Biochemist: How does a nanobody grip a surface where greasy side chains lie among charged ones? Burying the first kind is favorable, but stripping water from the second is costly. Our target is the bacterial protein-export chaperone SecB.

Target sequence: MSMQSPEGGPPPADSPHLRVIAQYVKELSFRNPMAATSARAADAQPTIDMGVEVKSRPIGDAGDAYEVDLHISVDAKRDDQAMFSVDLTYSGLFQFMNVQQSDVEPLLWIECPRLLFPFSRQILAEITREGGYPPLLINPIDFTPLYWAELREREAKGAPVDFQQPNPFGEPR

Starting nanobody: EVQLVESGGGLVQAGESLRLSCAASGSTSGILRMGWYRQPPGKQREGVAAITIGGDIYYAESVKGRFAISKANAKNTVYLQMNSLRPEDTAVYYCKVQRFLVNYWGQGTQVTVSS

Structure prediction before any mutation:
Amino acid sequence: MSMQSPEGGPPPADSPHLRVIAQYVKELSFRNPMAATSARAADAQPTIDMGVEVKSRPIGDAGDAYEVDLHISVDAKRDDQAMFSVDLTYSGLFQFMNVQQSDVEPLLWIECPRLLFPFSRQILAEITREGGYPPLLINPIDFTPLYWAELREREAKGAPVDFQQPNPFGEPR
Amino acid sequence: EVQLVESGGGLVQAGESLRLSCAASGSTSGILRMGWYRQPPGKQREGVAAITIGGDIYYAESVKGRFAISKANAKNTVYLQMNSLRPEDTAVYYCKVQRFLVNYWGQGTQVTVSS
């Protein structure tokens, strides 16, 4: 039976949901080569270059649990000289309960990192403050375009197989 | 969080065409699936067509070859082109949007096909 009911009644006891089993810093590195001089700069407006990457992998044999890595890299420079850099991988262990297989991959790329992001944002703010800088408060990230970019990249490489997804209405067109 | 605005219903003769549209607004990041359901008079609501975030398309057997679902990603809008309409296609048509694990429904638009 499809998990997507056309009626809007109360959700059944086994409705689809996502469980966060654990979350943790997997890797964190911070470099601060200008620490001794950063407080003296009269014009200390850095150029910030930020990268975001999402990776995941199955955990265990039951096919319902995954580790998701949210990797955020920050490089701050002033006049092409390194000011500070951060590499953070903040991860979570997620279990999908009663979730359609066709939804698993989008949830891994979009929902899971969205749930992890506020914690990673706070870690970045704290480590930069401890480095002697104003706290770096990155703006919210929309992970949907990241997933669209991944899908386009698979298509451009001629990926031989997309996931075969159950059809709640019959065969695909 | 997600607001849906449906349009395009009406009264038509058998064999004619209609195009339904449904625009999603508000918190639209994380939409995994958009689709159309219909409720014929005196019957339960049934699935008509769906399109996933990955571009996979599904149709009910009764509408294959006659209906076409499409979307405009920049507008968060899903369309249902209904060709070769039959009296049995008469129903209230509902837009459905799945954002993450939550489903949102439109208000419904009446389609009436007279013989």

Structural biologist: The structures and binding effects here are all predictions, so experiments might show otherwise. Numbering runs sequentially along each chain, without an antibody scheme. Each variant is compared with the best design so far, the reference.

Biochemist: True or false: valine in place of the binder's Ile53, in CDR2, would favor binding.

Structural biologist: False; predicted binding is about the same, so isoleucine stays. Isoleucine rests against SecB's Pro106, Tyr147 and Trp148. The shorter valine keeps the first two and meets Trp148 through a backbone hydrogen bond instead. The pose shifts, costing CDR1 its hydrogen bond to SecB's Asp142 and its backbone bond to Thr144.

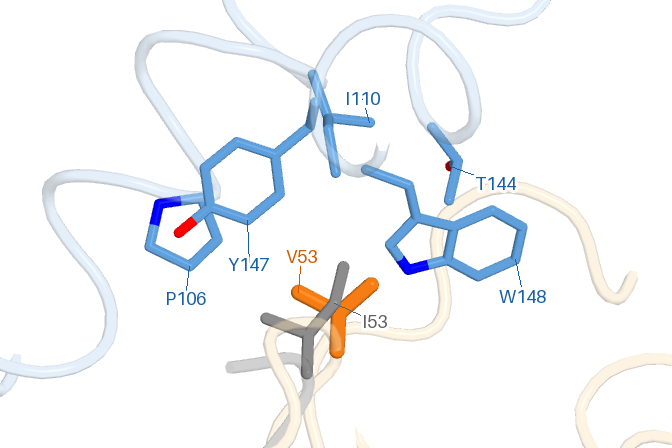
Valine (orange) in place of Ile53 (gray), with SecB's Pro106, Tyr147 and Trp148 (blue). Throughout, dashed lines are the polar contacts of just the one model drawn; the discussion ignores those that don't recur across predictions.

Biochemist: Is aspartate in place of Ser29, in CDR1, better, worse or the same?

Structural biologist: Better, by prediction, and it becomes the reference. Serine hydrogen-bonds to SecB's Asp142 and Thr144; aspartate instead forms a salt bridge with its Arg114. That pairing may outweigh the hydrogen bond lost between binder Tyr58 and target Gln165 as the nanobody moves.

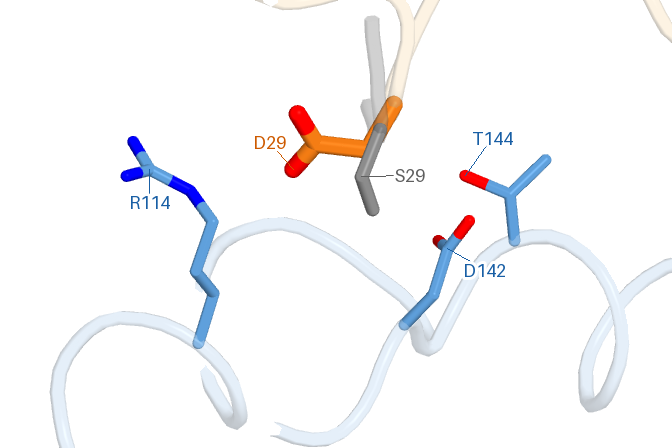
Aspartate in place of Ser29, with SecB's Arg114, Asp142 and Thr144.

Biochemist: Would phenylalanine in place of the binder's Asp29 be preferred?

Structural biologist: No, the reference is predicted to bind far better. No reliable pose emerges, so I can only infer that a bulky, uncharged ring suits the charged patch around SecB's Arg114 poorly.

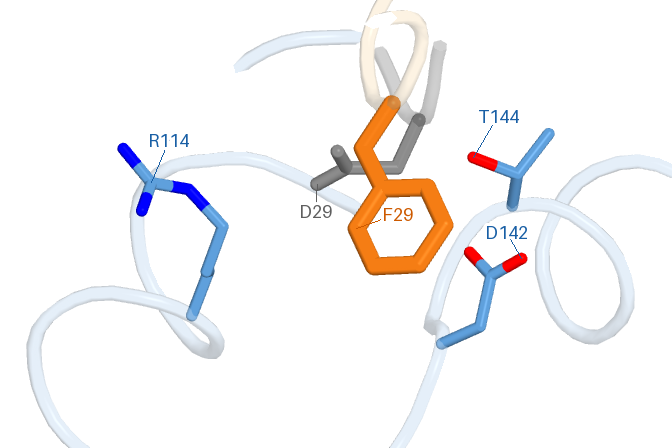
Phenylalanine in place of Asp29, with SecB's Arg114 and Asp142.

Biochemist: Does histidine in place of Gly30, also in CDR1, reduce affinity?

Structural biologist: Yes, predicted affinity falls sharply. Glycine's backbone hydrogen-bonds to SecB's Thr144, and that close approach may leave no room for a ring, though the variant's placement is uncertain.

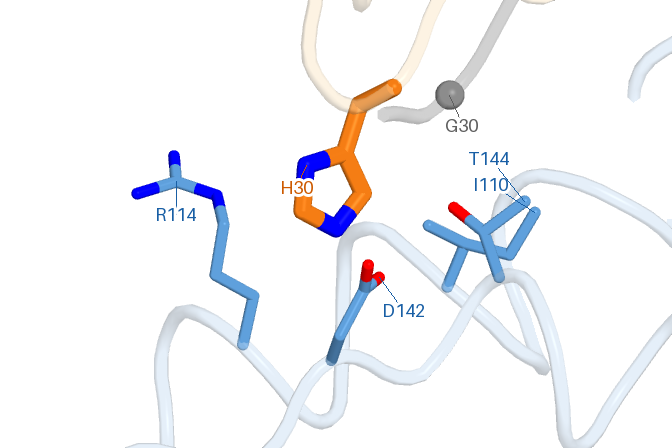
Histidine in place of Gly30, with SecB's Ile110 and Thr144.

Biochemist: Is glutamate in place of the binder's Asp29 an improvement?

Structural biologist: No, modelled binding is about level, and aspartate stays. The longer glutamate touches SecB's Arg114 without the salt bridge and approaches the like-charged Asp142. Apparently an acid can serve here without that exact bridge.

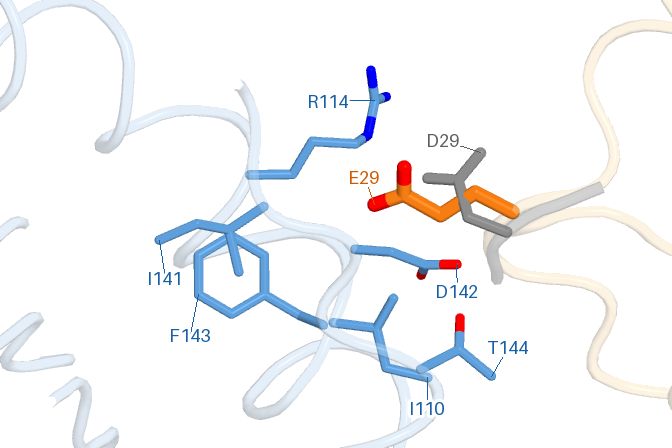
Glutamate in place of Asp29, with SecB's Arg114 and Asp142.

Biochemist: With asparagine in place of its Ile53, does the nanobody bind more tightly?

Structural biologist: No, far less tightly in the prediction, with no dependable pose. Asparagine is similar in size, but its polar amide is probably a poor partner for SecB's Pro106, Tyr147 and Trp148.

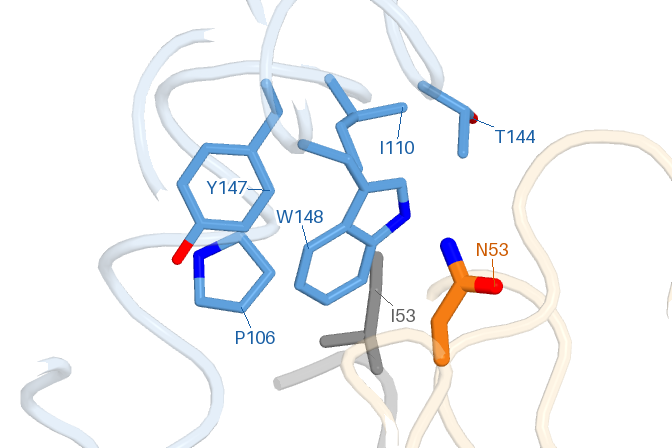
Asparagine in place of Ile53, with SecB's Pro106, Tyr147 and Trp148.

Biochemist: True or false: alanine in place of the binder's Gly30 would favor binding.

Structural biologist: False; it is expected to weaken binding. The backbone hydrogen bond to SecB's Thr144 survives, so the contacts don't explain the loss. Taken with histidine, it suggests the loop needs glycine's smallness or flexibility.

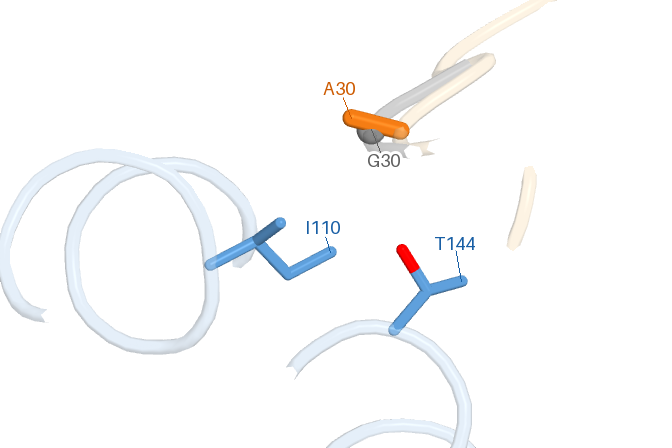
Alanine in place of Gly30, with SecB's Ile110 and Thr144.

Biochemist: Is lysine in place of Ala50, in CDR2, better, worse or the same?

Structural biologist: About the same, as computed, so alanine remains. Both touch SecB's Phe169, and lysine also lies against Pro168 and hydrogen-bonds to its backbone. The cost of confining a long, charged chain may cancel that gain.

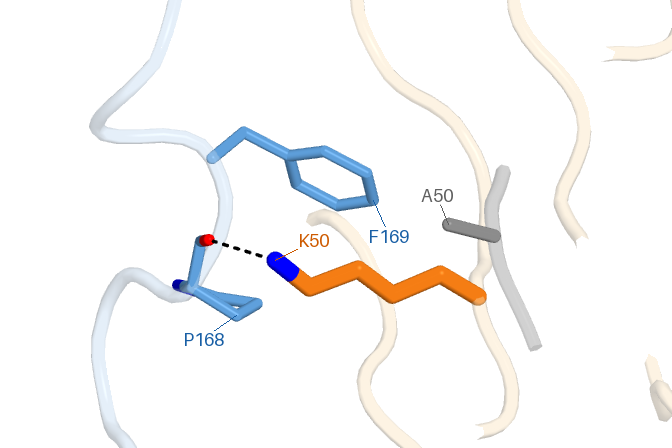
Lysine in place of Ala50, with SecB's Pro168 and Phe169.

Biochemist: Would tryptophan in place of Phe100, in CDR3, be preferred?

Structural biologist: No, the predictions strongly prefer the reference. Phenylalanine nestles among SecB's Leu107, Ile110, Glu111 and Arg114. The larger double ring may not fit, but there is no trustworthy pose to confirm that.

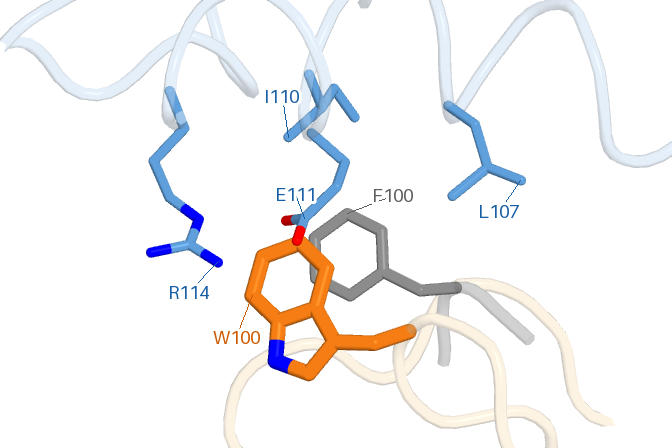
Tryptophan in place of Phe100, with SecB's Leu107, Ile110, Glu111 and Arg114.

Biochemist: Does proline in place of the binder's Ile53 reduce affinity?

Structural biologist: Yes, computed affinity drops steeply, and the nanobody cannot be placed with confidence. Proline restricts the backbone and removes its amide hydrogen, perhaps distorting the loop that faces SecB's Tyr147 and Trp148.

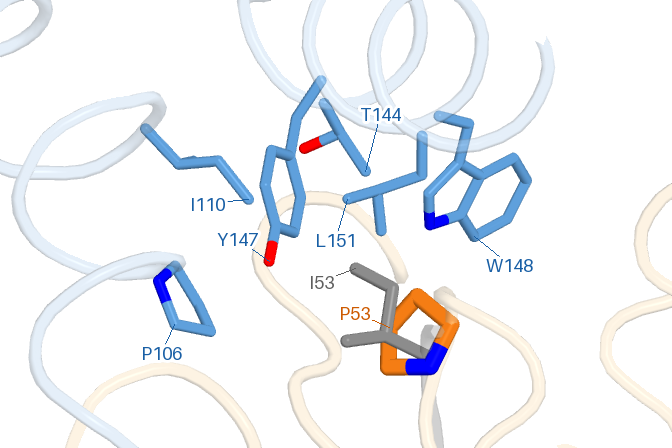
Proline in place of Ile53, with SecB's Pro106, Tyr147 and Trp148.

Biochemist: Does isoleucine in place of the binder's Phe100 improve binding?

Structural biologist: No, predicted binding hardly changes, and phenylalanine is kept. Isoleucine holds on to SecB's Leu107 and Glu111 but loses Ile110 and Arg114. A smaller hydrophobic side chain seems sufficient.

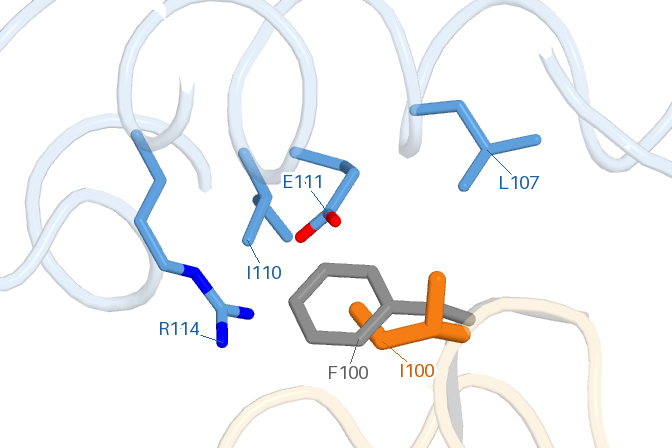
Isoleucine in place of Phe100, with SecB's Leu107, Ile110, Glu111 and Arg114.

Biochemist: Does leucine in place of the binder's Ile53 give tighter binding?

Structural biologist: No, modelled binding is weaker. In a shifted pose, leucine touches SecB's Thr144 and Tyr147, giving up Pro106 and Trp148. Since valine is tolerated, branching next to the backbone may matter as well as greasiness.

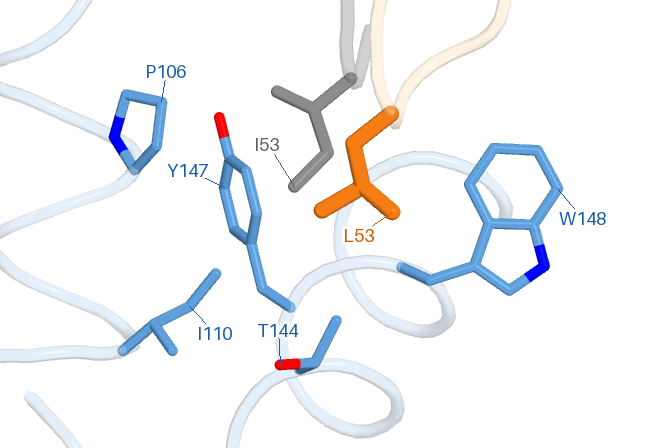
Leucine in place of Ile53, with SecB's Pro106, Thr144, Tyr147 and Trp148.

Biochemist: True or false: valine in place of Leu101, in CDR3, would favor binding.

Structural biologist: False; it is predicted to disfavor binding. Leucine spans SecB's Pro16, His17, Val99 and Leu107. Valine reaches only Pro16 and Leu107, and the pose moves, so it is probably too short.

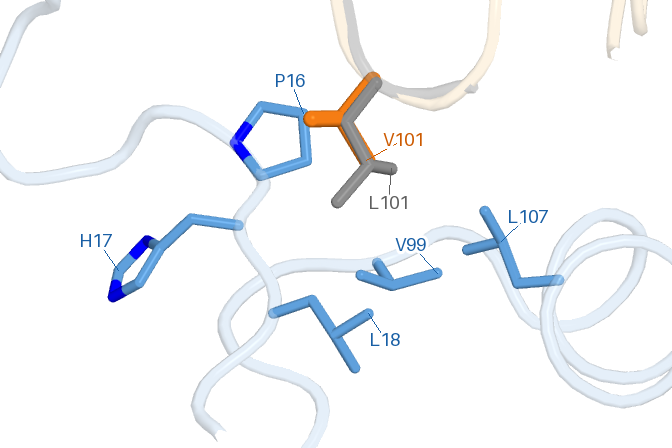
Valine in place of Leu101, with SecB's Pro16, His17, Val99 and Leu107.

Biochemist: Is phenylalanine in place of Leu32, in CDR1, better, worse or the same?

Structural biologist: Better in the prediction, and this substitution joins Asp29 in the reference. Both side chains lie against SecB's Asp103, Pro106 and Leu107, but the ring may cover them more fully. Binder Ile53 also gains a backbone hydrogen bond to target Trp148, and binder Leu101 now touches Asp103.

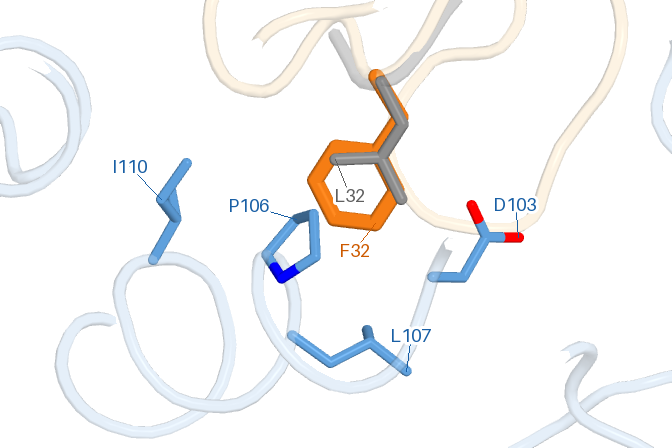
Phenylalanine in place of Leu32, with SecB's Asp103, Pro106 and Leu107.

Biochemist: Would tyrosine in place of that Phe32 be preferred?

Structural biologist: No, the reference is expected to bind far better. Tyrosine hydrogen-bonds to SecB's Asp103 but loses Leu107. The nanobody shifts, separating its Ile53 from target Pro106 and its Asn73 from target Trp148. Accommodating the hydroxyl seems to cost more than the new contacts return.

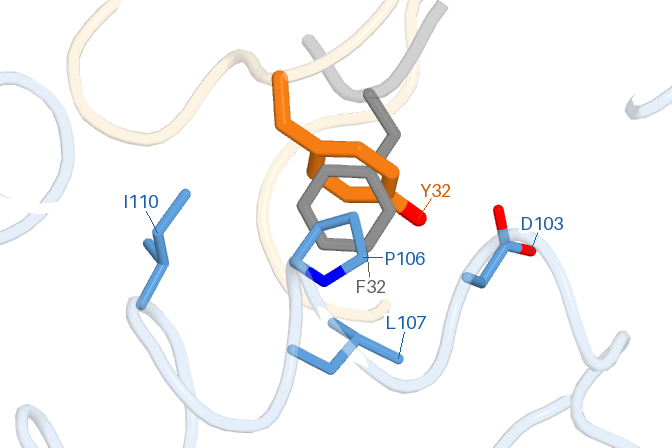
Tyrosine in place of Phe32, with SecB's Asp103, Pro106 and Leu107.

Biochemist: Does glutamine in place of Gly54, in CDR2, reduce affinity?

Structural biologist: No, predicted affinity rises, and the substitution is kept. Glycine only grazes SecB's Leu151. Glutamine settles against Leu151 and Tyr147, hydrogen-bonding to that tyrosine and to the backbone of SecB's Ser102. Its length apparently brings the amide to partners glycine cannot reach.

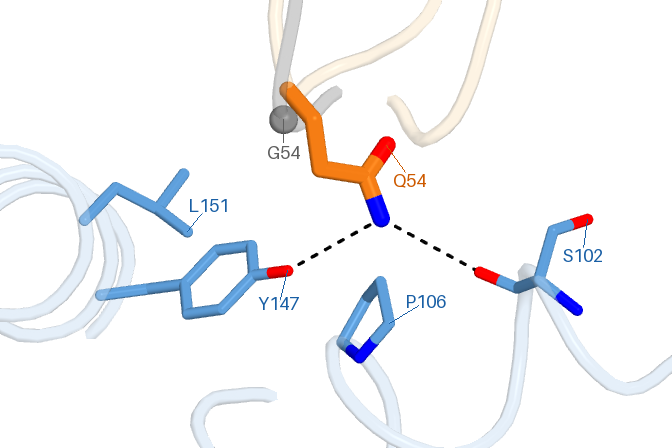
Glutamine in place of Gly54, with SecB's Ser102, Tyr147 and Leu151.

Biochemist: Which design is best overall?

Structural biologist: The one carrying Asp29, Phe32 and Gln54. It is predicted to bind far better than the start, with a confidently modelled interface.

Final nanobody: EVQLVESGGGLVQAGESLRLSCAASGSTDGIFRMGWYRQPPGKQREGVAAITIQGDIYYAESVKGRFAISKANAKNTVYLQMNSLRPEDTAVYYCKVQRFLVNYWGQGTQVTVSS

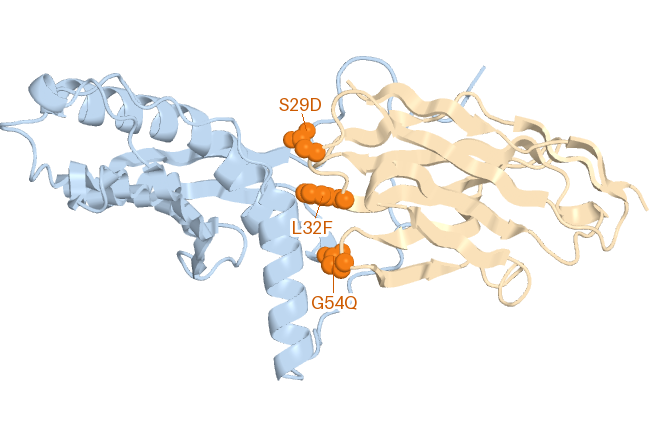
The final complex, with SecB pale blue, the nanobody pale orange and the changed side chains as orange spheres.

Biochemist: So what does SecB want from a binder?

Structural biologist: The predictions favor closely fitted hydrophobic side chains on the binder: phenylalanine at 32 against SecB's Pro106 and Leu107, isoleucine or valine at 53 by its Tyr147, phenylalanine or isoleucine at 100, and leucine at 101. Around these they favor glutamine at 54, glycine at 30 and an acid at 29, although Asp29's salt bridge is not among the final contacts. The binder's Arg33 and Gln98, never varied, give SecB's Asp103 polar partners.

They disfavor a greasy ring at binder position 29, a side chain at 30, a hydroxyl on the ring at 32, asparagine, proline or leucine at 53, extra bulk at 100 and a shorter chain at 101.